# Fitting a helical minibinder to a Shewanella orphan protein

Exposed aromatic rings scattered among serines and charged residues pose a double problem: a binder must cover the greasy surfaces while giving nearby polar groups partners to replace the water it displaces. The site studied here, on an orphan protein from Shewanella (possibly one domain of it), was of this kind.

Target sequence: MRIFTLILLLTSFSSSAAFFGVHWGEDIDQYGELTKIDDYYKVVTNKLPEHILIAKQYELLQQPDNGLVKVSMISHEYSAFSDSFQHDYVALQDRLISNGFQTKEFRQSELSSYQCIFQGECVGMLWVGIDNDESMVVLEQKMNGRERSIIQLELKSHIFLSAN

Starting minibinder, 63 residues: SLSPRELEDALYEALVEDYIAVHEALVESGFDFGGSPESEQEIMDGIFKVMKAAYKELFRRLQ

Predicted structure:
Amino acid sequence: MRIFTLILLLTSFSSSAAFFGVHWGEDIDQYGELTKIDDYYKVVTNKLPEHILIAKQYELLQQPDNGLVKVSMISHEYSAFSDSFQHDYVALQDRLISNGFQTKEFRQSELSSYQCIFQGECVGMLWVGIDNDESMVVLEQKMNGRERSIIQLELKSHIFLSAN
Amino acid sequence: SLSPRELEDALYEALVEDYIAVHEALVESGFDFGGSPESEQEIMDGIFKVMKAAYKELFRRLQ
């Protein structure tokens, strides 16, 4: 009984790393001011423990009973004439792979000016990764509402995916 | 005078307007896009890449 109790307590203190230095199940109020959105609490911040230079903003979602379940990042807007957009996407993808996300699917099509301008389809490369905890990350090149190129990252815990 | 952000936005809008005009001129002239939407996209994306390079150089020179 003591051995099983100790094992249960040890597993109760284990936490699964998400990304950016936050962990699934945390209380997110340590990262900023809580707001309530439907069935979630949300924090919007421009800094996390493992901040990356391209990030303009992070969004953390918490369920009342499950803690942190989703992390989103939107990059700074890229210059229309910058060469760094593609490089920064690849660098972030490589960093995710190095942190244990394995490719589940991808779209290698670069952002098509024809599709964006004539068809309103303003998305570029997309990559989906899954880690050992069955959390899922989607990394995407797109244009925001001001027609500027951005990189968007959405990371969803297994708990979030099971409920949606 | 325009800020760098305002100059970039103005040049990008001009690029997009010119790109649309080039597409319209090609269609009106009966240009052969290869008979598929995918071929038209490849050609027009290539044209945009060339036009964007010219506007990028113009942006550099105006700063």

All structures and outcomes below came from a prediction model, not from measurement, and real binding may differ.

The target offered a loop around Phe81, with Arg148 nearby, and a short helix bearing Ser113, Tyr114, Ile117 and Phe118. The binder laid two helices across both. Each variant was compared with the working design, the best one so far, and every change was made in the binder.

## The target's short helix and its flanks

Changing His23 to Tyr, Asp45 to Asn and Phe48 to Tyr was predicted to weaken binding, and the variant was dropped. Tyr23 still lay against target Phe118, while Tyr48 gained a hydrogen bond to Ser113 but left Ile117. Asn45 kept the bond to target Ser112 but lost those to the backbone of Ser113 and Tyr114. A carboxylate suits the exposed backbone NH groups at the start of a helix, so this loss may have mattered, though it was not isolated.

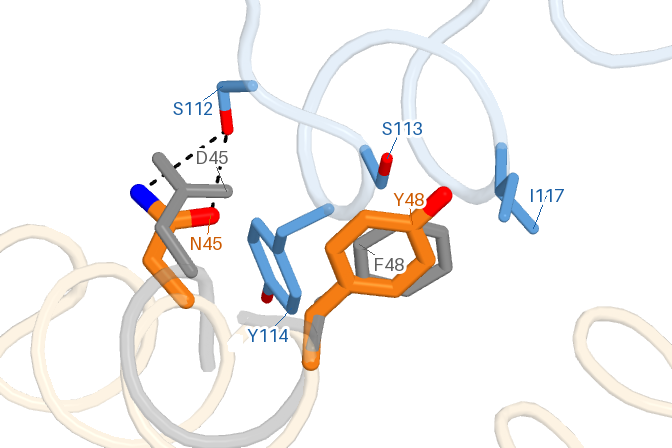
Asp45 to Asn and Phe48 to Tyr near Ser112, Ser113, Tyr114 and Ile117, with old side chains gray, new ones orange and target residues blue. The close-ups each come from a single predicted structure, whose polar contacts are dashed; the discussion ignores those that don't recur across predictions.

With Gln41, Asp45 and Lys52 all changed to Glu, the binder was far less likely to bind, by the model. It could not be placed reliably. The original residues had hydrogen-bonded to target Gln115, the Ser112 region and the Ala80 backbone, respectively, so three polar attachments were altered at once.

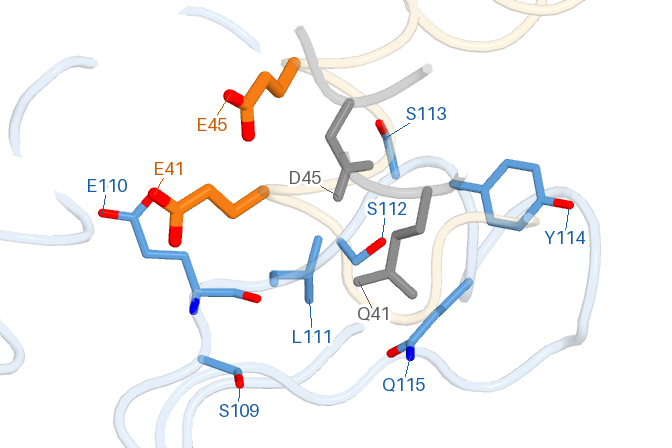
Gln41 to Glu and Asp45 to Glu, laid onto the earlier pose near target Ser112, Ser113, Tyr114 and Gln115.

Leu11 to Phe, Tyr19 to His and Gln41 to Ser together were predicted to weaken binding greatly. No convincing complex emerged. Leu11 had touched target Phe81, Tyr19 had covered Ile117 and Phe118, and Gln41 had met Tyr114 and Gln115. The shorter replacements may have left gaps.

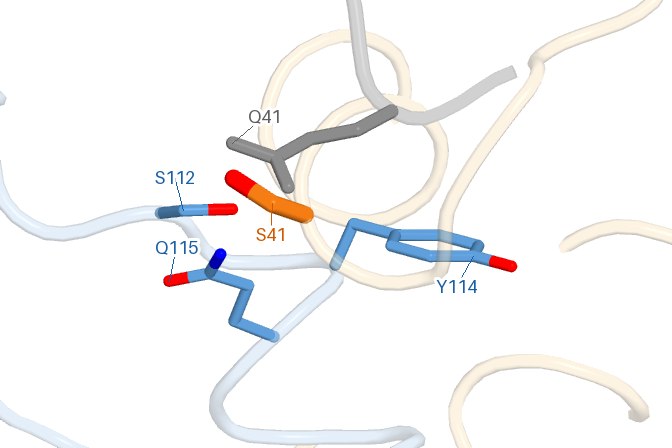
Gln41 to Ser, laid onto the earlier pose beside target Ser112, Tyr114 and Gln115.

## The Phe81 loop and the Tyr114 edge

Phe59 to Gln left predicted binding about the same and was not kept. Gln59 only grazed target Phe81, but binder Leu15 and Lys56 made new contacts with that residue, perhaps compensating for the missing ring.

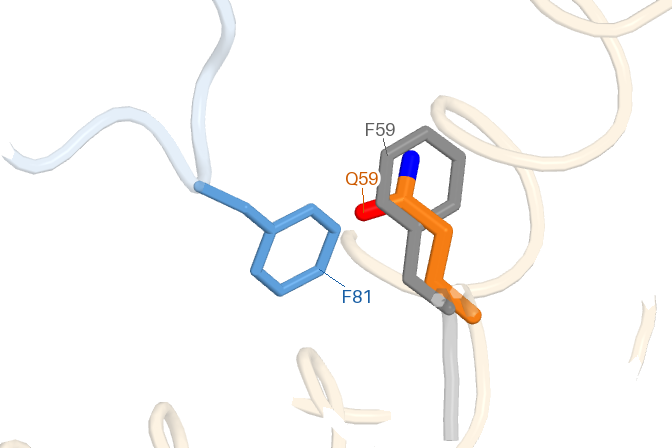
Phe59 to Gln beside target Phe81.

Glu8 to Asp, Ser39 to Ala and Gln41 to Lys were together predicted to strengthen binding, and this became the working design. The pose shifted. Glu8 had reached target Ser79, Phe81 and Arg148; Asp8 instead bonded to Ser84 and the backbone of Asp83 and Ser84, despite Asp83's like charge. Binder Arg5 traded its salt bridge with Glu77 for packing against His76 and Tyr78. Lys41 still lay along Tyr114 and Gln115, and position 39 had no steady contact. The new seating may explain the gain, but no single change could be credited.

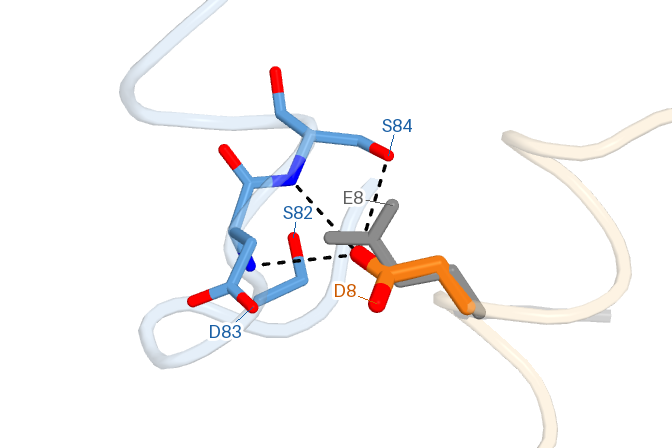
Glu8 to Asp near target Ser82, Asp83 and Ser84, with the old binder laid onto the new pose.

Lys41 to Leu made the binder about as likely to bind, by the model, and Lys stayed. Leucine covered the same target residues, Tyr114 and Gln115, suggesting that this contact needed a carbon chain more than a charge.

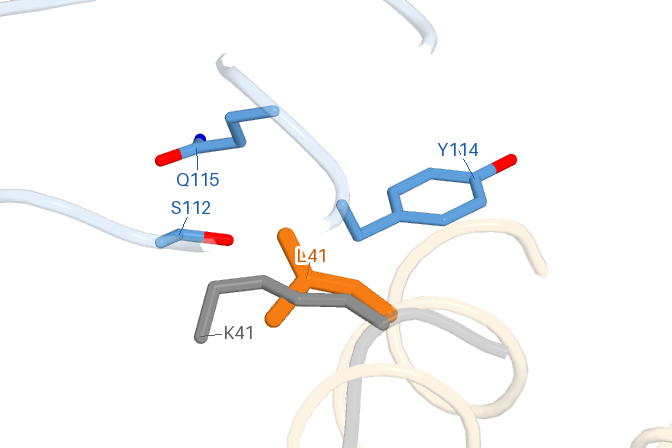
Lys41 to Leu near target Ser112, Tyr114 and Gln115.

Asp45 to Tyr was predicted to weaken binding. Aspartate had bonded to the hydroxyls of target Ser112 and Ser113 and to the backbone of Ser113 and Tyr114, whereas tyrosine merely brushed Ser113. This lone change supported the idea that a compact carboxylate capped the target helix.

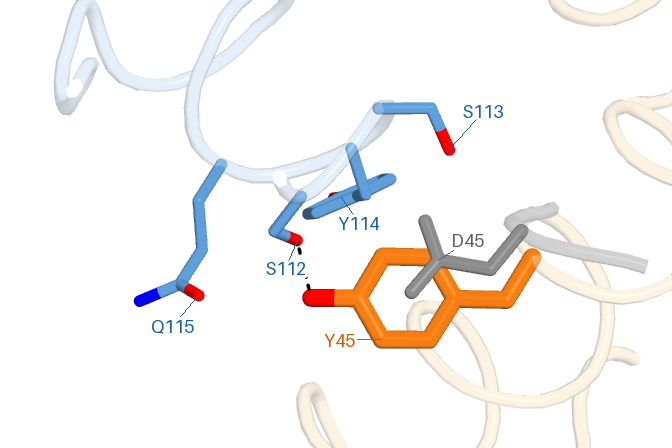
Asp45 to Tyr beside target Ser112, Ser113, Tyr114 and Gln115.

The model rated a variant with Tyr12 to Leu, Asp45 to Glu and Phe48 to Arg far less likely to bind. Its position on the target was uncertain. Tyr12 had covered target Phe81 through Asp83, and Phe48 had sat against Phe81 and Ser113. Putting a charge in that ring's place while lengthening the helix cap could have been costly.

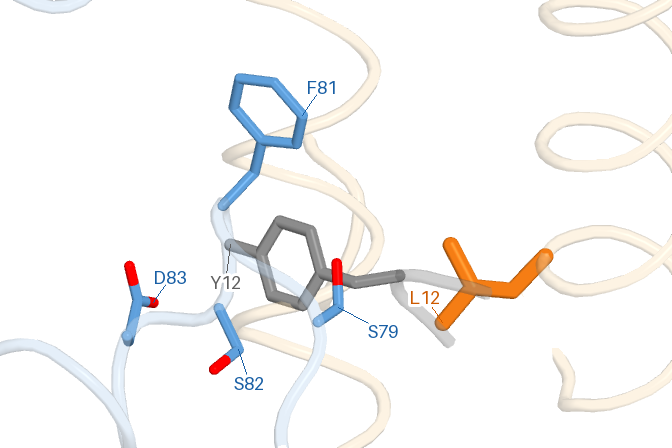
Tyr12 to Leu, laid onto the earlier pose near target Ser79, Phe81, Ser82 and Asp83.

## The binder's first helix and its neighbours

Predicted binding weakened with Asp8 to Asn, Val16 to Gln and Ile20 to Leu. Asn8 lost the hydrogen bonds around target Ser84, and binder Arg5 and Asp9 left Tyr78. Gln16 gave up Phe81 while bonding to the Gly145 backbone, and Leu20 kept Ile117 and Phe118 but not Arg146. The new bond apparently did not repay these losses.

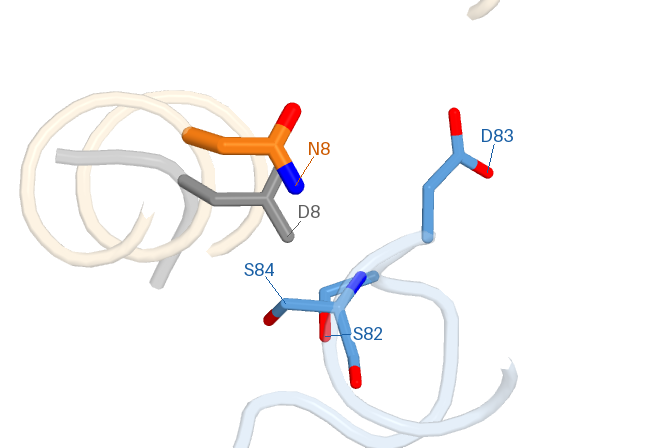
Asp8 to Asn near target Ser82, Asp83 and Ser84.

Asp8 to Glu, Tyr19 to Phe and Lys41 to Ala also made binding less likely, by the model. The pose shifted, with Glu8 returning to target Ser79, Phe81 and Arg148, and Arg5 to Glu77. Phe19 retained packing against Ile117 and Phe118 but lacked the hydroxyl that had bonded to Ser113. Ala41 touched Tyr114 but not Gln115. Any of these differences could have contributed.

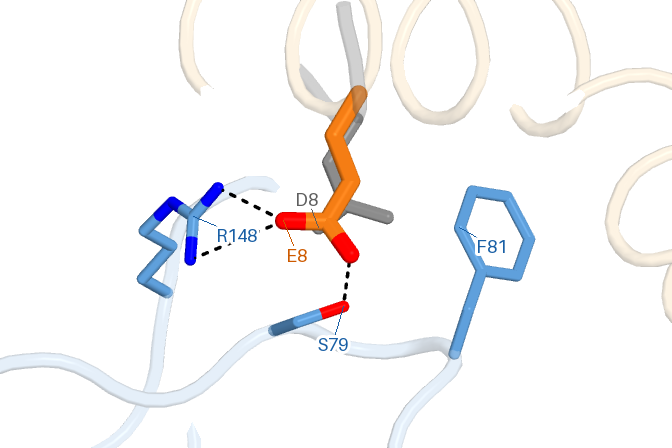
Asp8 to Glu near target Ser79, Phe81 and Arg148, with the old binder laid onto the new pose.

For Arg5 to Leu, Glu40 to Phe and Asp45 to Lys, the prediction was much weaker binding. The model found no dependable arrangement. Arg5 had lain against target His76, Tyr78 and Ser84, and Glu40 had bonded to Tyr114. Lys45 reversed the cap's charge, probably a poor match for backbone NH groups.

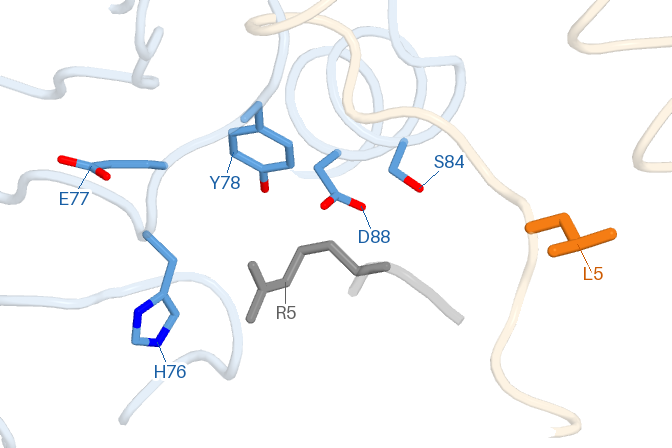
Arg5 to Leu, laid onto the earlier pose near target His76, Glu77, Tyr78 and Ser84.

Tyr12 to Asp was predicted to strengthen binding and joined the working design. Tyrosine had lain across the loop and bonded to target Asp83. The smaller aspartate bonded to Ser79 and the backbone of Phe81 and Ser82, while binder Arg5 and Lys52 gained backbone bonds to Glu77 and Phe81. A less bulky residue may have let the loop fit more closely.

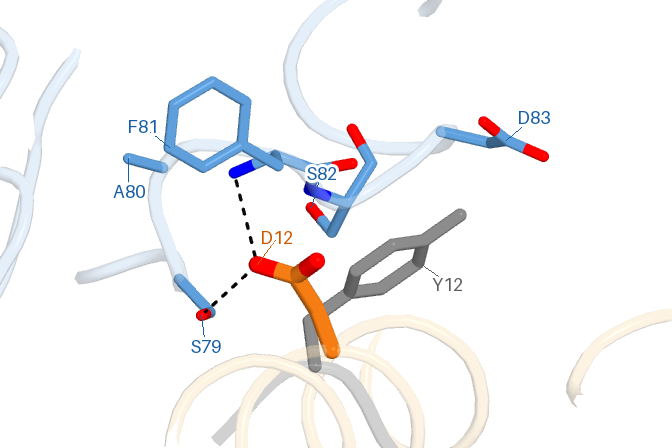
Tyr12 to Asp against the target loop from Ser79 to Asp83.

Tyr19 to Ala left the binder far less likely to bind, by the model. No trustworthy pose remained. Tyrosine had both bonded to target Ser113 and covered Ile117 and Phe118, and a methyl group could hardly replace either role.

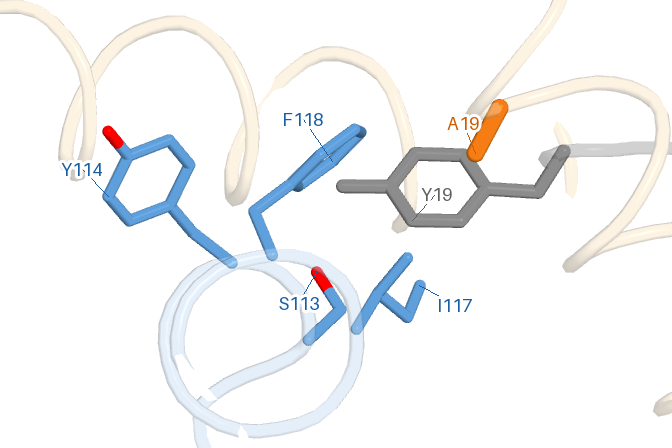
Tyr19 to Ala near target Ser113, Tyr114, Ile117 and Phe118.

Asp8 to Glu, now alone, had little predicted effect on binding and was not adopted. This time glutamate stayed bonded to target Ser84, also reaching Ser82 and the Asp83 backbone, while binder Asp9 lost its contacts with Tyr78 and Ser79. Either acid evidently served in this setting.

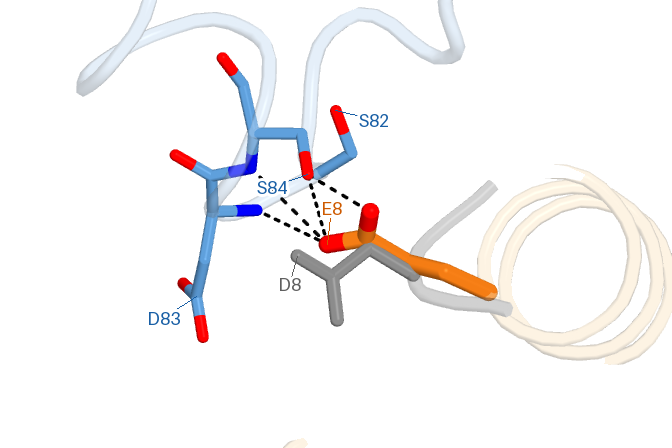
Asp8 to Glu beside target Ser82, Asp83 and Ser84.

## Across the loop and the target helix

Combining Arg5 to Leu, Asp12 to Leu and Phe48 to Ile was predicted to weaken binding sharply. The complex could not be modelled with confidence. The changes removed side chains that bonded to target Glu77 and the Ser79 loop, along with the ring between Phe81 and Ser113, so their separate costs were unknown.

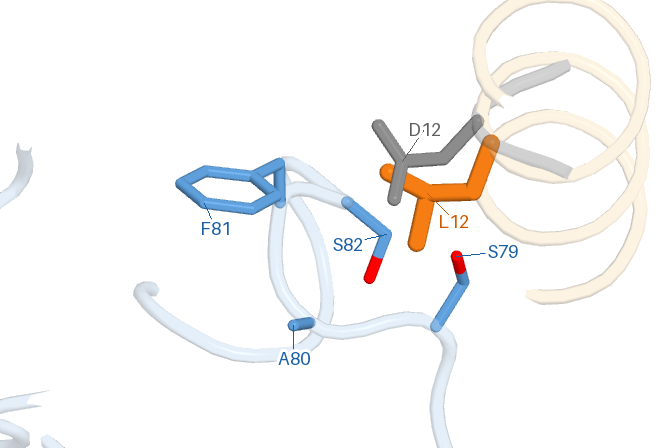
Asp12 to Leu, laid onto the earlier pose near target Ser79, Ala80, Phe81 and Ser82.

Glu40 to Met, Asp45 to Phe and Lys52 to Arg made binding much less likely, by the model. Arg52 preserved the bond to the target's Phe81 backbone and the salt bridge with Asp83. Met40 touched Tyr114 without a hydrogen bond, and Phe45 only skimmed Leu111 and Ser113. The lost polar bonds were the likelier cause.

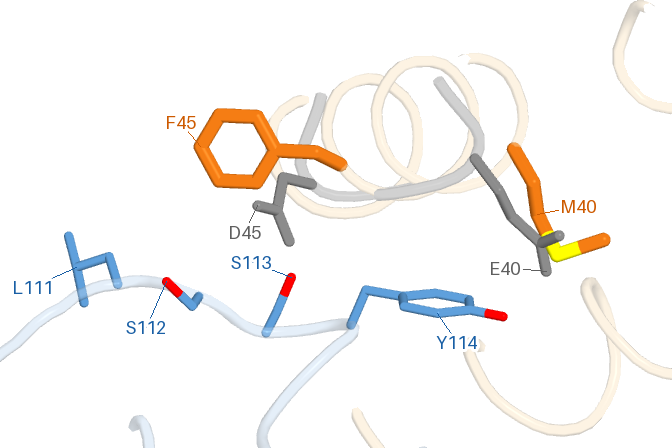
Asp45 to Phe and Glu40 to Met near target Leu111, Ser112, Ser113 and Tyr114.

A large weakening of binding was predicted for Tyr19 to Ile. Isoleucine touched only target Tyr114, abandoning Ser113, Ile117 and Phe118. Being hydrophobic was apparently not enough without tyrosine's reach and shape.

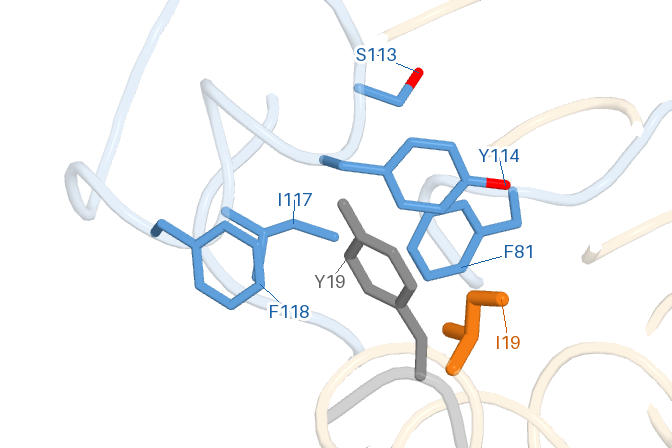
Tyr19 to Ile among target Phe81, Ser113, Tyr114, Ile117 and Phe118.

Asp8 to Glu, Asp9 to Asn and Asp12 to Met were predicted to strengthen binding, and all were kept. Glu8 held target Ser84, and Asn9 added a bond to the Glu77 backbone while keeping Tyr78 and Ser79. Met12 gave up aspartate's hydrogen bonds but still lay against Ser79, Phe81 and Ser82. Binder Val16, Ile20 and Phe48 gained packing with Phe81, Arg146 and Ile117, respectively. Since Glu8 alone had been neutral, the gain probably involved position 9 or 12, or the combination.

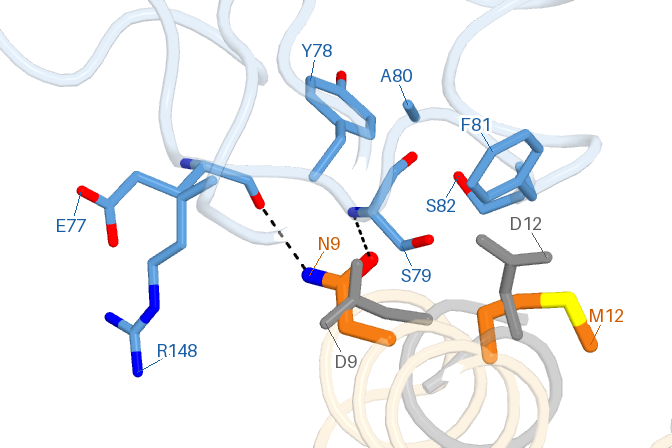
Asp12 to Met and Asp9 to Asn along target Glu77 to Ser82, with Arg148.

## What the target wants

That variant was the best overall, with a confidently modelled interface, and was predicted to be far more likely to bind than the start. It carried Asn9, Met12, Ala39 and Lys41, with position 8 back at Glu.

Final sequence: SLSPRELENALMEALVEDYIAVHEALVESGFDFGGSPEAEKEIMDGIFKVMKAAYKELFRRLQ

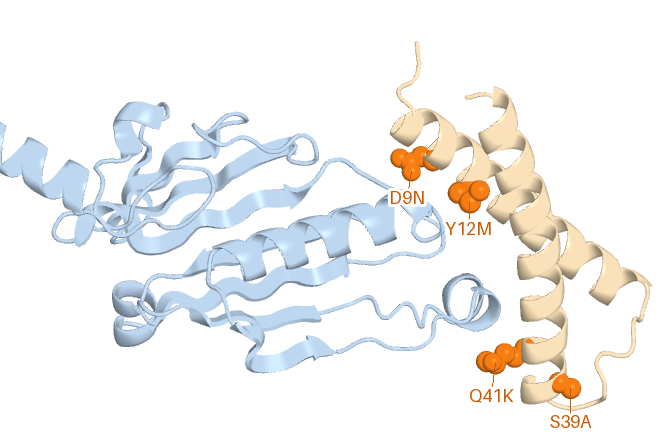
The final complex, with the target pale blue, the binder pale orange and side chains that differ from the start as orange spheres.

At the target helix, the predictions favored binder Tyr19, with its ring against Ile117 and Phe118 and its hydroxyl on Ser113, and Asp45 as a compact cap. Position 41 accepted Lys or Leu beside Tyr114. Val16, Ile20 and Phe48 supplied packing, and Arg5, Glu40 and Lys52 polar bonds, though none was tested alone.

At the loop, the model favored an acid at binder position 8 facing target Ser84, and Asp or Met over Tyr at 12, with Met accompanied by Asn9. Phe59 appeared dispensable. The predictions argued most clearly against small or branched aliphatic residues at 19 and against replacing Asp45: every variant that did so was less likely to bind, by the model.